Nanobody variants against a DUF4286 family protein

The target is a DUF4286 family protein from a Chitinophagaceae bacterium.

Target sequence: MIVYNITMQVSWAVHVAWRQWLADEYLPAILATGLFTHYQLVRVMEVDEEEGATYAMQLYSSDIQTFREFRNSHLPGLQNIERNLWGDNVFSFNSLMEVIN

Starting nanobody, numbered sequentially along the chain: EVQLVESGGGLVQPGGSLRLSCTTSTSLSNIILVGWYRQAPGKQRELVASITSSGSTFYADSMKGRFTISRDNARNTVFLEMNNLTTEDTAVYYCNAFVRVSESQGQAYWGQGTQVTVSS

Predicted complex (target, then binder):
């Protein structure tokens, strides 16, 4: 089981609109690829929130090959959409992890 | 546990039309996304179309103009209208739903599939 974690630092200026967009557009577009089995959205606690809030979206893929299909075929387009809409108001970084029992 | 039941598959001639239905055991208001995927023998499963709870739709490029996804919230049912079918559309068609299991989590569920065969 693979976890693709996307951490997003979202300025207060766009926070409300970004939350709506994430729920209504971005997450559905990711899930529509059919390459993930589960997701979890969390807010990162005990961090500096002067400029905004920090969220993590955890996407679960059954294996590394399924994730590589997402990365190679879908991720660049999704990242372009995010960048074009939000610019410097949203900063994202990611990590690829394996579930350990 | 969410169950998805596909129906409406069968044998159809080239140029014909077919309507697939996916009925869910939970309210569509609990569902983030319902989609149709297909798998032909020896090929990978591919997206056909999907629809969100707000009514936004996604189509694979090759399906645009021939296929239409729609939903009936009162019957917990999502439909795929397929027109101008060719032998290349022969596949098992699967319904997939991403269901909200809490305010912050969702999980995918798959149906068992329905066979669509386009042949003379």
């Amino acid at each position: 089981m693979i976890v693709y974690n996307i951490t997003m630092q979202v300025s207060w200026a766009v926070h409300v609109a970004w939350r709506q967009w994430l729920a209504d557009e971005y997450l559905p577009a990711i899930l529509a690829t059919g390459l993930f089995t589960h997701y979890q959205l969390v807010r990162v606690m005990e961090v500096d929130e002067e400029e905004g809030a920090t969220y993590a979206m955890q996407l679960y893929s059954s294996d590394i090959q399924t994730f590589r299909e997402f990365r190679n075929s879908h991720l660049p387009g999704l990242q372009n959409i995010e960048r074009n809409l939000w610019g410097d108001n949203v900063f994202s970084f990611n990590s690829l992890m394996e579930v350990i029992n | 546990e969410v169950q998805l039941v596909e129906s409406g598959g069968g044998l159809v001639q080239p140029g014909g039309s077919l309507r697939l239905s996916c009925t869910t055991s939970t309210s569509l208001s609990n569902i983030i996304l319902v989609g149709w995927y297909r798998q032909a023998p020896g090929k990978q499963r591919e997206l056909v179309a999907s629809i969100t709870s707000s009514g936004s739709t996604f189509y694979a490029d090759s399906m645009k103009g021939r296929f239409t996804i729609s939903r009936d919230n009162a019957r917990n049912t999502v439909f795929l209208e397929m027109n101008n079918l060719t032998t290349e559309d022969t596949a098992v068609y699967y319904c997939n739903a991403f269901v909200r299991v809490s305010e912050s989590q969702g999980q995918a569920y798959w149906g068992q599939g329905t066979q669509v065969t386009v042949s003379s």

Every structure and binding effect described here was predicted by computation, not measured.

1. Replacing Phe98 with Ile (Phe98→Ile) in the binder's CDR3 gave a predicted loss. The phenyl ring had lain against the target's Leu31, Phe36, Thr37, His38 and Tyr39, whereas Ile reached only Leu31 and Tyr39. Its branched shape may have suited the site less well than a flat ring, and the starting design remained the current lead.

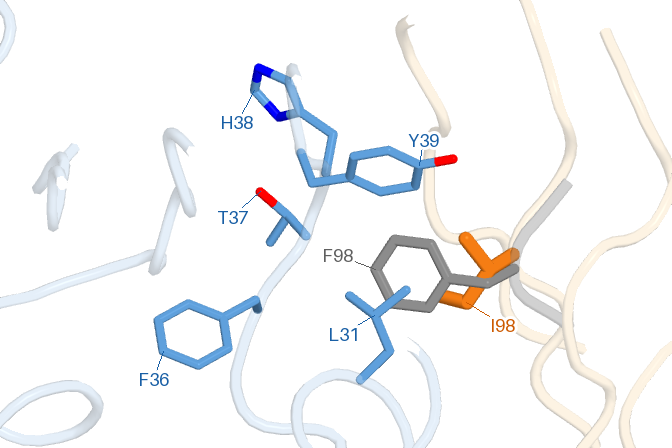
Phe98→Ile beside target Leu31, Phe36, Thr37, His38 and Tyr39, with the old side chain in gray, the new one in orange and target residues in blue. Only one of the repeated predictions is pictured each time, with dashes for its possible hydrogen bonds; a bond that most other predictions lack is treated as absent in the text.

2. With Ile32→Asn in CDR1, Phe58→Tyr in CDR2 and Gly106→Ser in CDR3, predicted binding was reduced. Asn32 traded nonpolar contact with target Tyr39 for a hydrogen bond, and Ser106 kept the backbone bond to that residue. Tyr58 lost the hold Phe had on the target helix at Pro28, Ala29 and Ala32. Binder Ser54 gained a hydrogen bond to target Asp24, but the new polar contacts apparently did not repay the lost packing.

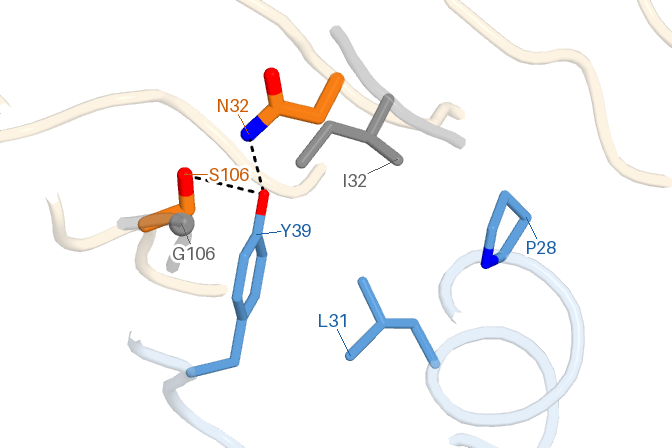
Gly106→Ser and Ile32→Asn, with target Pro28, Leu31 and Tyr39.

3. Thr52→Phe in CDR2 lowered predicted affinity. The ring kept Thr's contact with target Pro28 and extended to Ala32, but binder Phe58 came away from Pro28, Ala29 and Ala32. The two rings probably competed for the same stretch of helix.

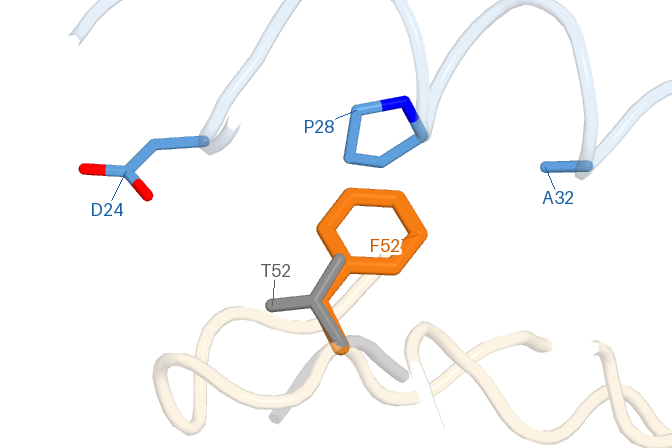
Thr52→Phe, with target Asp24, Pro28 and Ala32.

4. The variant combining Phe58→Met with Gln105→Phe and Ala108→Gln in CDR3 was less likely to bind, by the model. Met58 retained only target Ala32, position 105 shifted from target Gln40 to His38, and Gln108 held target Thr37 as Ala had. The binder's framework Tyr37 also lost its hydrogen bond to the backbone of target Ala32. No single replacement could be blamed.

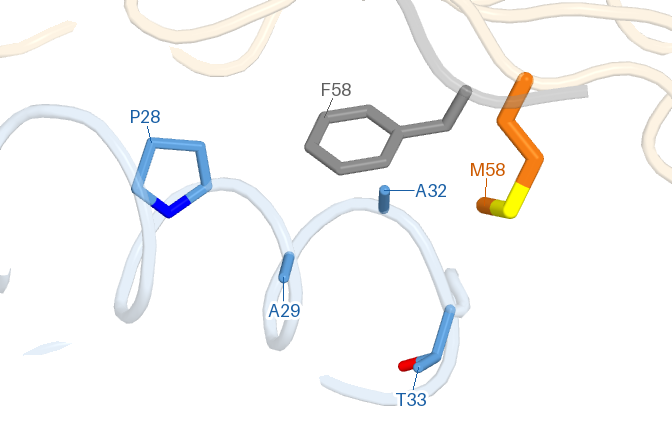
Phe58→Met, with target Pro28, Ala29, Ala32 and Thr33.

5. Phe98→Leu produced a large predicted loss. The model could no longer place the nanobody reliably, so there were no new contacts to compare with the ring's spread from target Leu31 to Tyr39. Together with the Ile result, this suggested that hydrophobicity alone was not what the site needed.

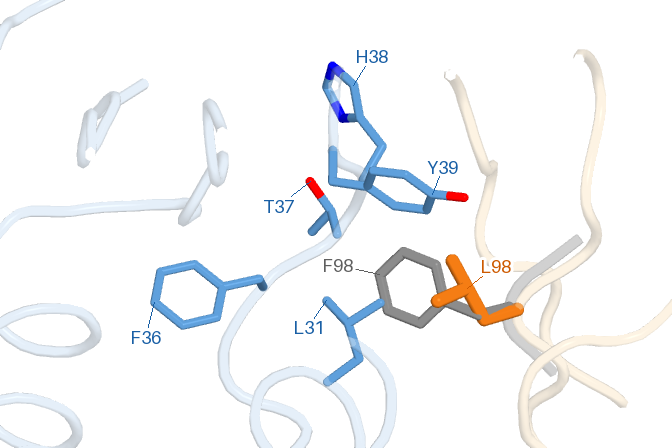
Phe98→Leu, with target Leu31, Phe36, Thr37, His38 and Tyr39.

6. Predicted binding was greatly reduced by Ile32→Val, Leu33→Arg, Thr52→Pro and Gly106→Ser together. No dependable binding mode emerged. Leu33, in CDR1, had rested on target Leu31 and Ala32, a nonpolar surface with little to offer a charged Arg. Pro could also have distorted CDR2, though neither explanation was tested separately.

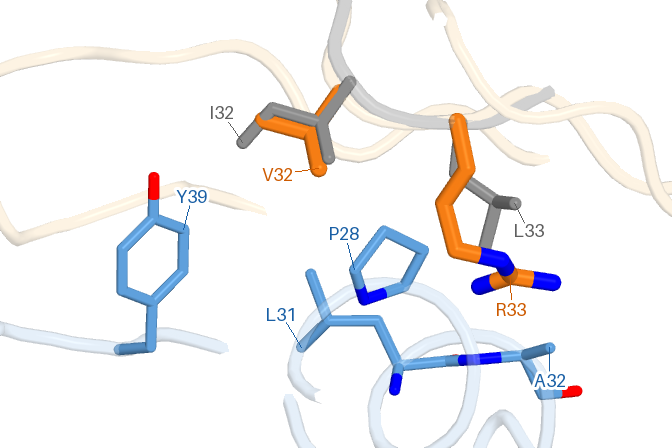
Leu33→Arg and Ile32→Val, laid onto the earlier design's pose, with target Pro28, Leu31, Ala32 and Tyr39.

7. Leu33→Val, Phe58→Leu and Ala108→Asp left predicted binding essentially unchanged. Val33 added target Pro28 to Leu31 and Ala32, while Leu58 only grazed the target and Asp108 kept just the backbone bond to Thr37. Binder Ser50 gained a hydrogen bond to the backbone of target Ala32 as binder Tyr37 lost its own. Gains and losses seemed to cancel, and the starting design stayed the current lead.

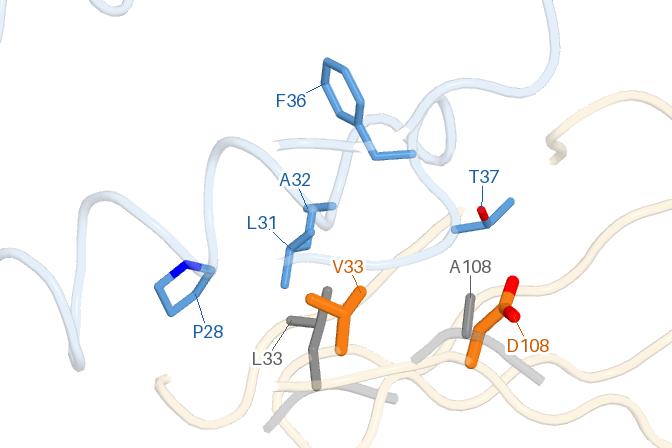
Leu33→Val and Ala108→Asp, with target Pro28, Leu31, Ala32, Phe36 and Thr37.

8. Gln105→Ser brought a predicted gain. Ser still touched target Gln40, while binder Ser104 now nestled against target Leu41 and binder Tyr37 against target Ala32. This part of CDR3 paired with a target strand through backbone hydrogen bonds, and a shorter side chain plausibly let it settle closer. The variant became the current lead.

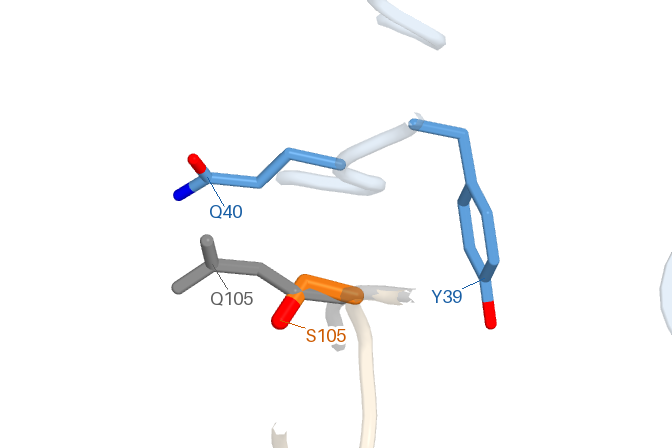
Gln105→Ser, with target Tyr39 and Gln40.

9. A variant carrying Thr52→Asn, Ser104→Lys and Ser105→Thr had far lower predicted affinity. Its position on the target was uncertain. In the current lead, Ser104 had hydrogen-bonded to the backbone of target Leu41 through both its main chain and its hydroxyl. Lys could not readily copy that short side-chain bond, which may have contributed.

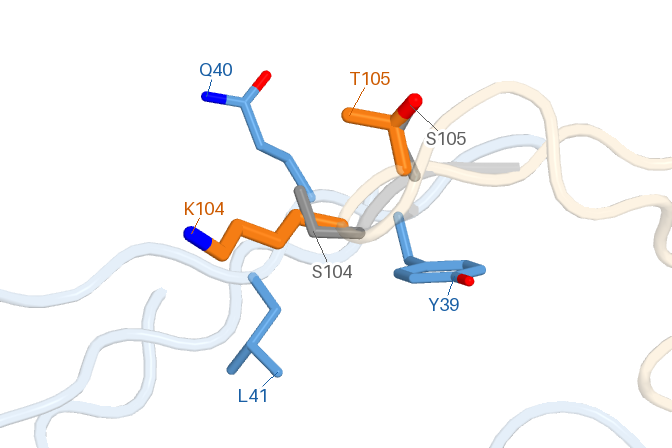
Ser104→Lys and Ser105→Thr, with target Tyr39, Gln40 and Leu41.

10. Phe98→Asn made no real difference to predicted binding and was not kept. Of the ring's partners, Asn touched only target Leu31, and binder Thr52 and Phe58 both slipped off target Pro28. The contacts did not explain why Asn was tolerated when Ile and Leu were not. Its flat, polar amide might have fitted better beside the strand, but the ring's broad contact was evidently dispensable.

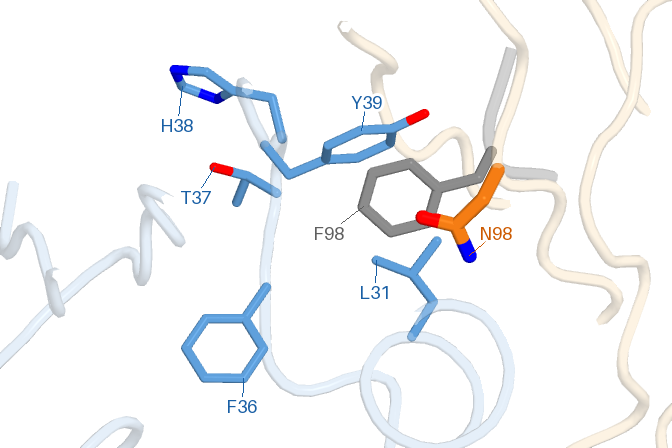
Phe98→Asn, with target Leu31, Phe36, Thr37, His38 and Tyr39.

11. When Phe58→Leu, Phe98→Asn and Gln107→Arg in CDR3 were combined, predicted binding improved. Leu58 gave up target Pro28 and Ala29 for a glancing contact with Ala32, Asn98 again met only Leu31, and Arg107 lay against His38 as Gln had. The binder's framework Trp110 newly reached target Gly34, perhaps because smaller side chains let the body of the nanobody approach. All three replacements entered the current lead, with the credit undivided.

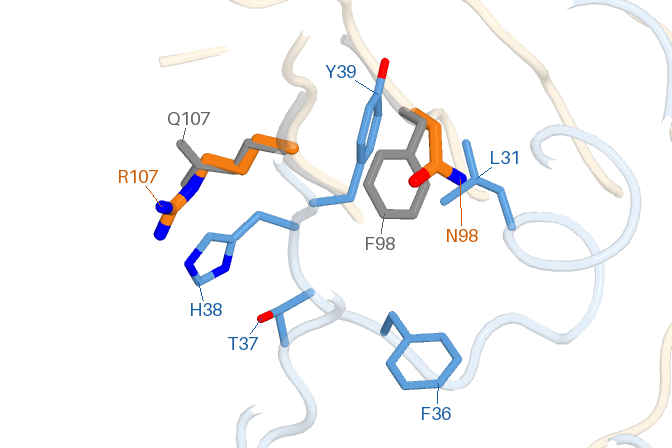
Phe98→Asn and Gln107→Arg, with target Leu31, Phe36, Thr37, His38 and Tyr39.

12. Ser50→Gly in CDR2, along with Ser104→Thr, Ser105→Lys and Ala108→Glu, made the nanobody much less likely to bind, by the model. The complex could not be modelled with confidence. Ser50 had only brushed target Ala32, but the other residues had lined the target strand at Leu41, Gln40 and Thr37. Added bulk and charge there may have upset the backbone pairing.

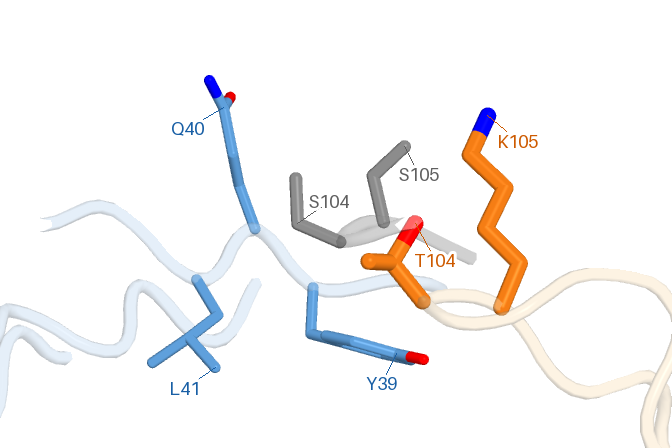
Ser104→Thr and Ser105→Lys, with target Tyr39, Gln40 and Leu41.

13. Leu33→Val and Val34→Ile in CDR1, with Thr52→Ser and Ser54→Ala in CDR2, raised predicted affinity. Val33 added target Pro28, Ser52 firmed up a marginal contact with it, and Ala54 reached target Asp24. Ile34, like Val before it, made no lasting target contact. Binder Ile32 also gained Pro28 and binder Ser56 hydrogen-bonded to target Glu25, although Ser104 lost its side-chain bond to Leu41. The smaller residues probably let both loops close on the helix, and the whole set was carried into the current lead.

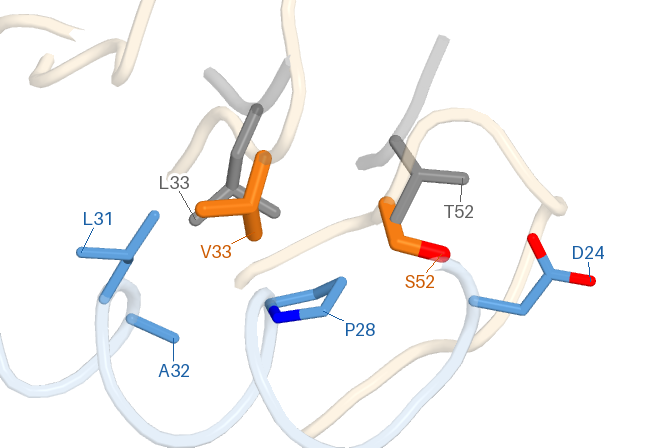
Leu33→Val and Thr52→Ser, with target Asp24, Pro28, Leu31 and Ala32.

14. Predicted binding was about the same after Ile32→Val. Val touched target Leu27, Pro28, Leu31 and Tyr39 just as Ile had, so this nonpolar patch between helix and strand appeared to accept either. The current lead kept Ile.

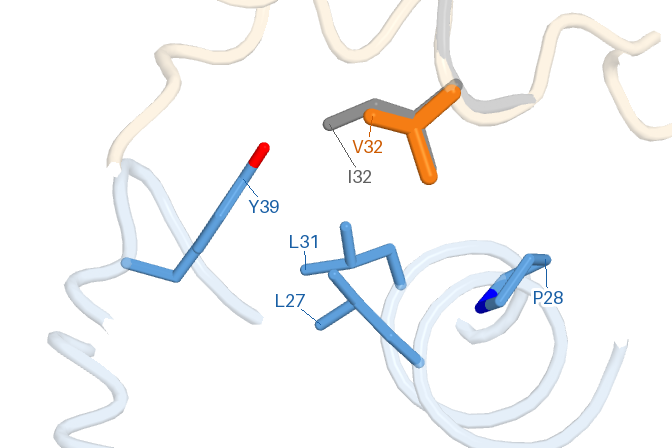
Ile32→Val, with target Leu27, Pro28, Leu31 and Tyr39.

15. Val33→Ile, Ser52→Tyr, Ser104→Asp and Ser105→Asp added up to a large predicted loss. Ile33 lost target Leu31, and Asp104 kept its backbone bond to Leu41 but no longer rested against it. Asp105 still met Gln40. Tyr52 stayed on Pro28, while binder Ala54 and Ser56 lost target Asp24 and Glu25. As with Phe earlier, a ring at position 52 may have displaced its neighbors, though the new negative charges could also have mattered.

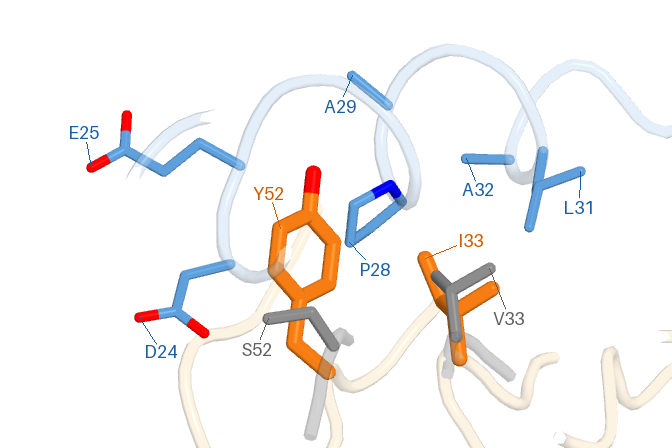
Val33→Ile and Ser52→Tyr, with target Asp24, Glu25, Pro28, Ala29, Leu31 and Ala32.

16. With Ile32→His, Asn98→Leu, Ser105→Tyr and Gly106→His, predicted affinity fell sharply. The model found no trustworthy arrangement for the pair. The variant put a polar ring into Ile32's nonpolar patch, bulky rings along the strand at target Tyr39 and Gln40, and Leu where it had already fared badly. Any of these could have been responsible.

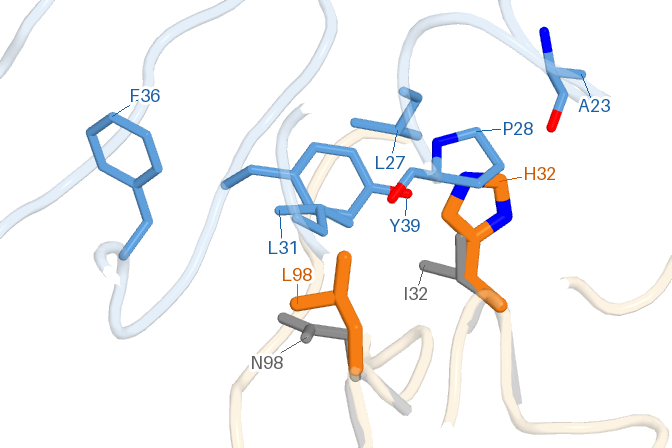
Ile32→His and Asn98→Leu, laid onto the earlier design's pose, with target Ala23, Leu27, Pro28, Leu31, Phe36 and Tyr39.

17. Asn98→Ile strongly reduced predicted binding. Ile kept target Leu31 and added Tyr39, but binder Ile32 lost Leu31 and binder Trp110 lost target Gly34. The branched side chain seemed to gain contact at its neighbors' expense, in keeping with the poor showing of Ile and Leu here throughout.

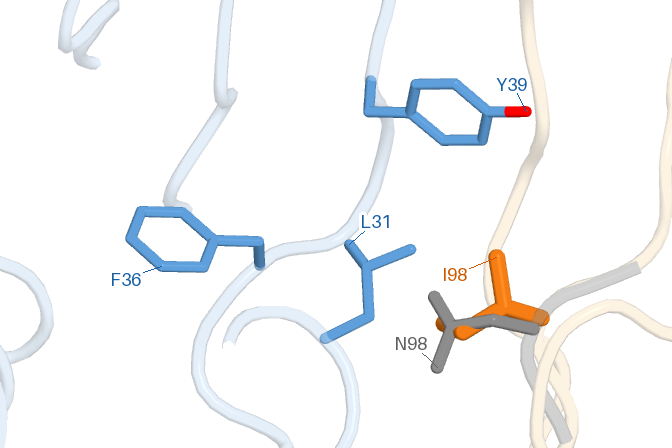
Asn98→Ile, with target Leu31, Phe36 and Tyr39.

The best design overall was variant 13, with a confidently modelled interface and much higher predicted affinity than the start. It carried Leu33→Val, Val34→Ile, Thr52→Ser, Ser54→Ala, Phe58→Leu, Phe98→Asn, Gln105→Ser and Gln107→Arg.

Final sequence: EVQLVESGGGLVQPGGSLRLSCTTSTSLSNIIVIGWYRQAPGKQRELVASISSAGSTLYADSMKGRFTISRDNARNTVFLEMNNLTTEDTAVYYCNANVRVSESSGRAYWGQGTQVTVSS

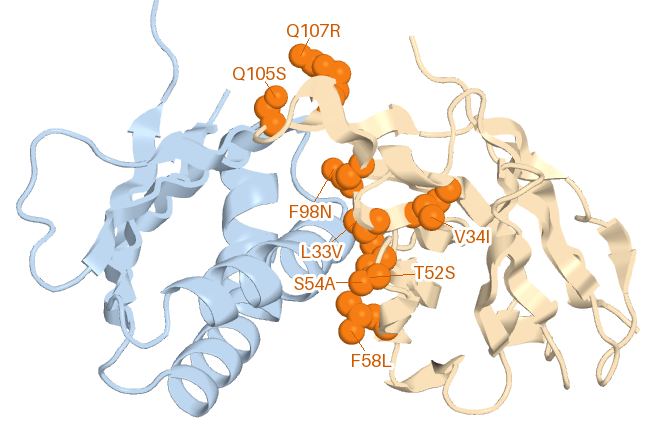
The whole final complex, with the target in pale blue, the binder in pale orange and side chains that differ from the start as orange spheres.

On the target's strand, the predictions favored backbone pairing of binder residues 104, 106 and 108 with target Leu41, Tyr39 and Thr37, using small residues: Ser104, Ser105, Gly106 and Ala108. Ser105 had the clearest support, as the only replacement to give a predicted gain by itself.

On the target's helix, they favored compact nonpolar side chains, with Ile or Val at binder position 32 and Val at 33 covering target Leu27, Pro28, Leu31 and Ala32. In CDR2, small Ser52, Ala54 and Ser56 met target Pro28, Asp24 and Glu25, while Leu58 sat on Ala29. Framework Tyr37 and Trp110 completed the interface around target Ala32 and Gly34, and position 98 accepted Asn or Phe beside target Leu31.

The predictions argued against Ile or Leu at binder position 98 and an aromatic ring at 52. They also disfavored polar or charged replacements at 32 and 33 and bulky or charged ones at 104 to 106, although those were only tried in combinations.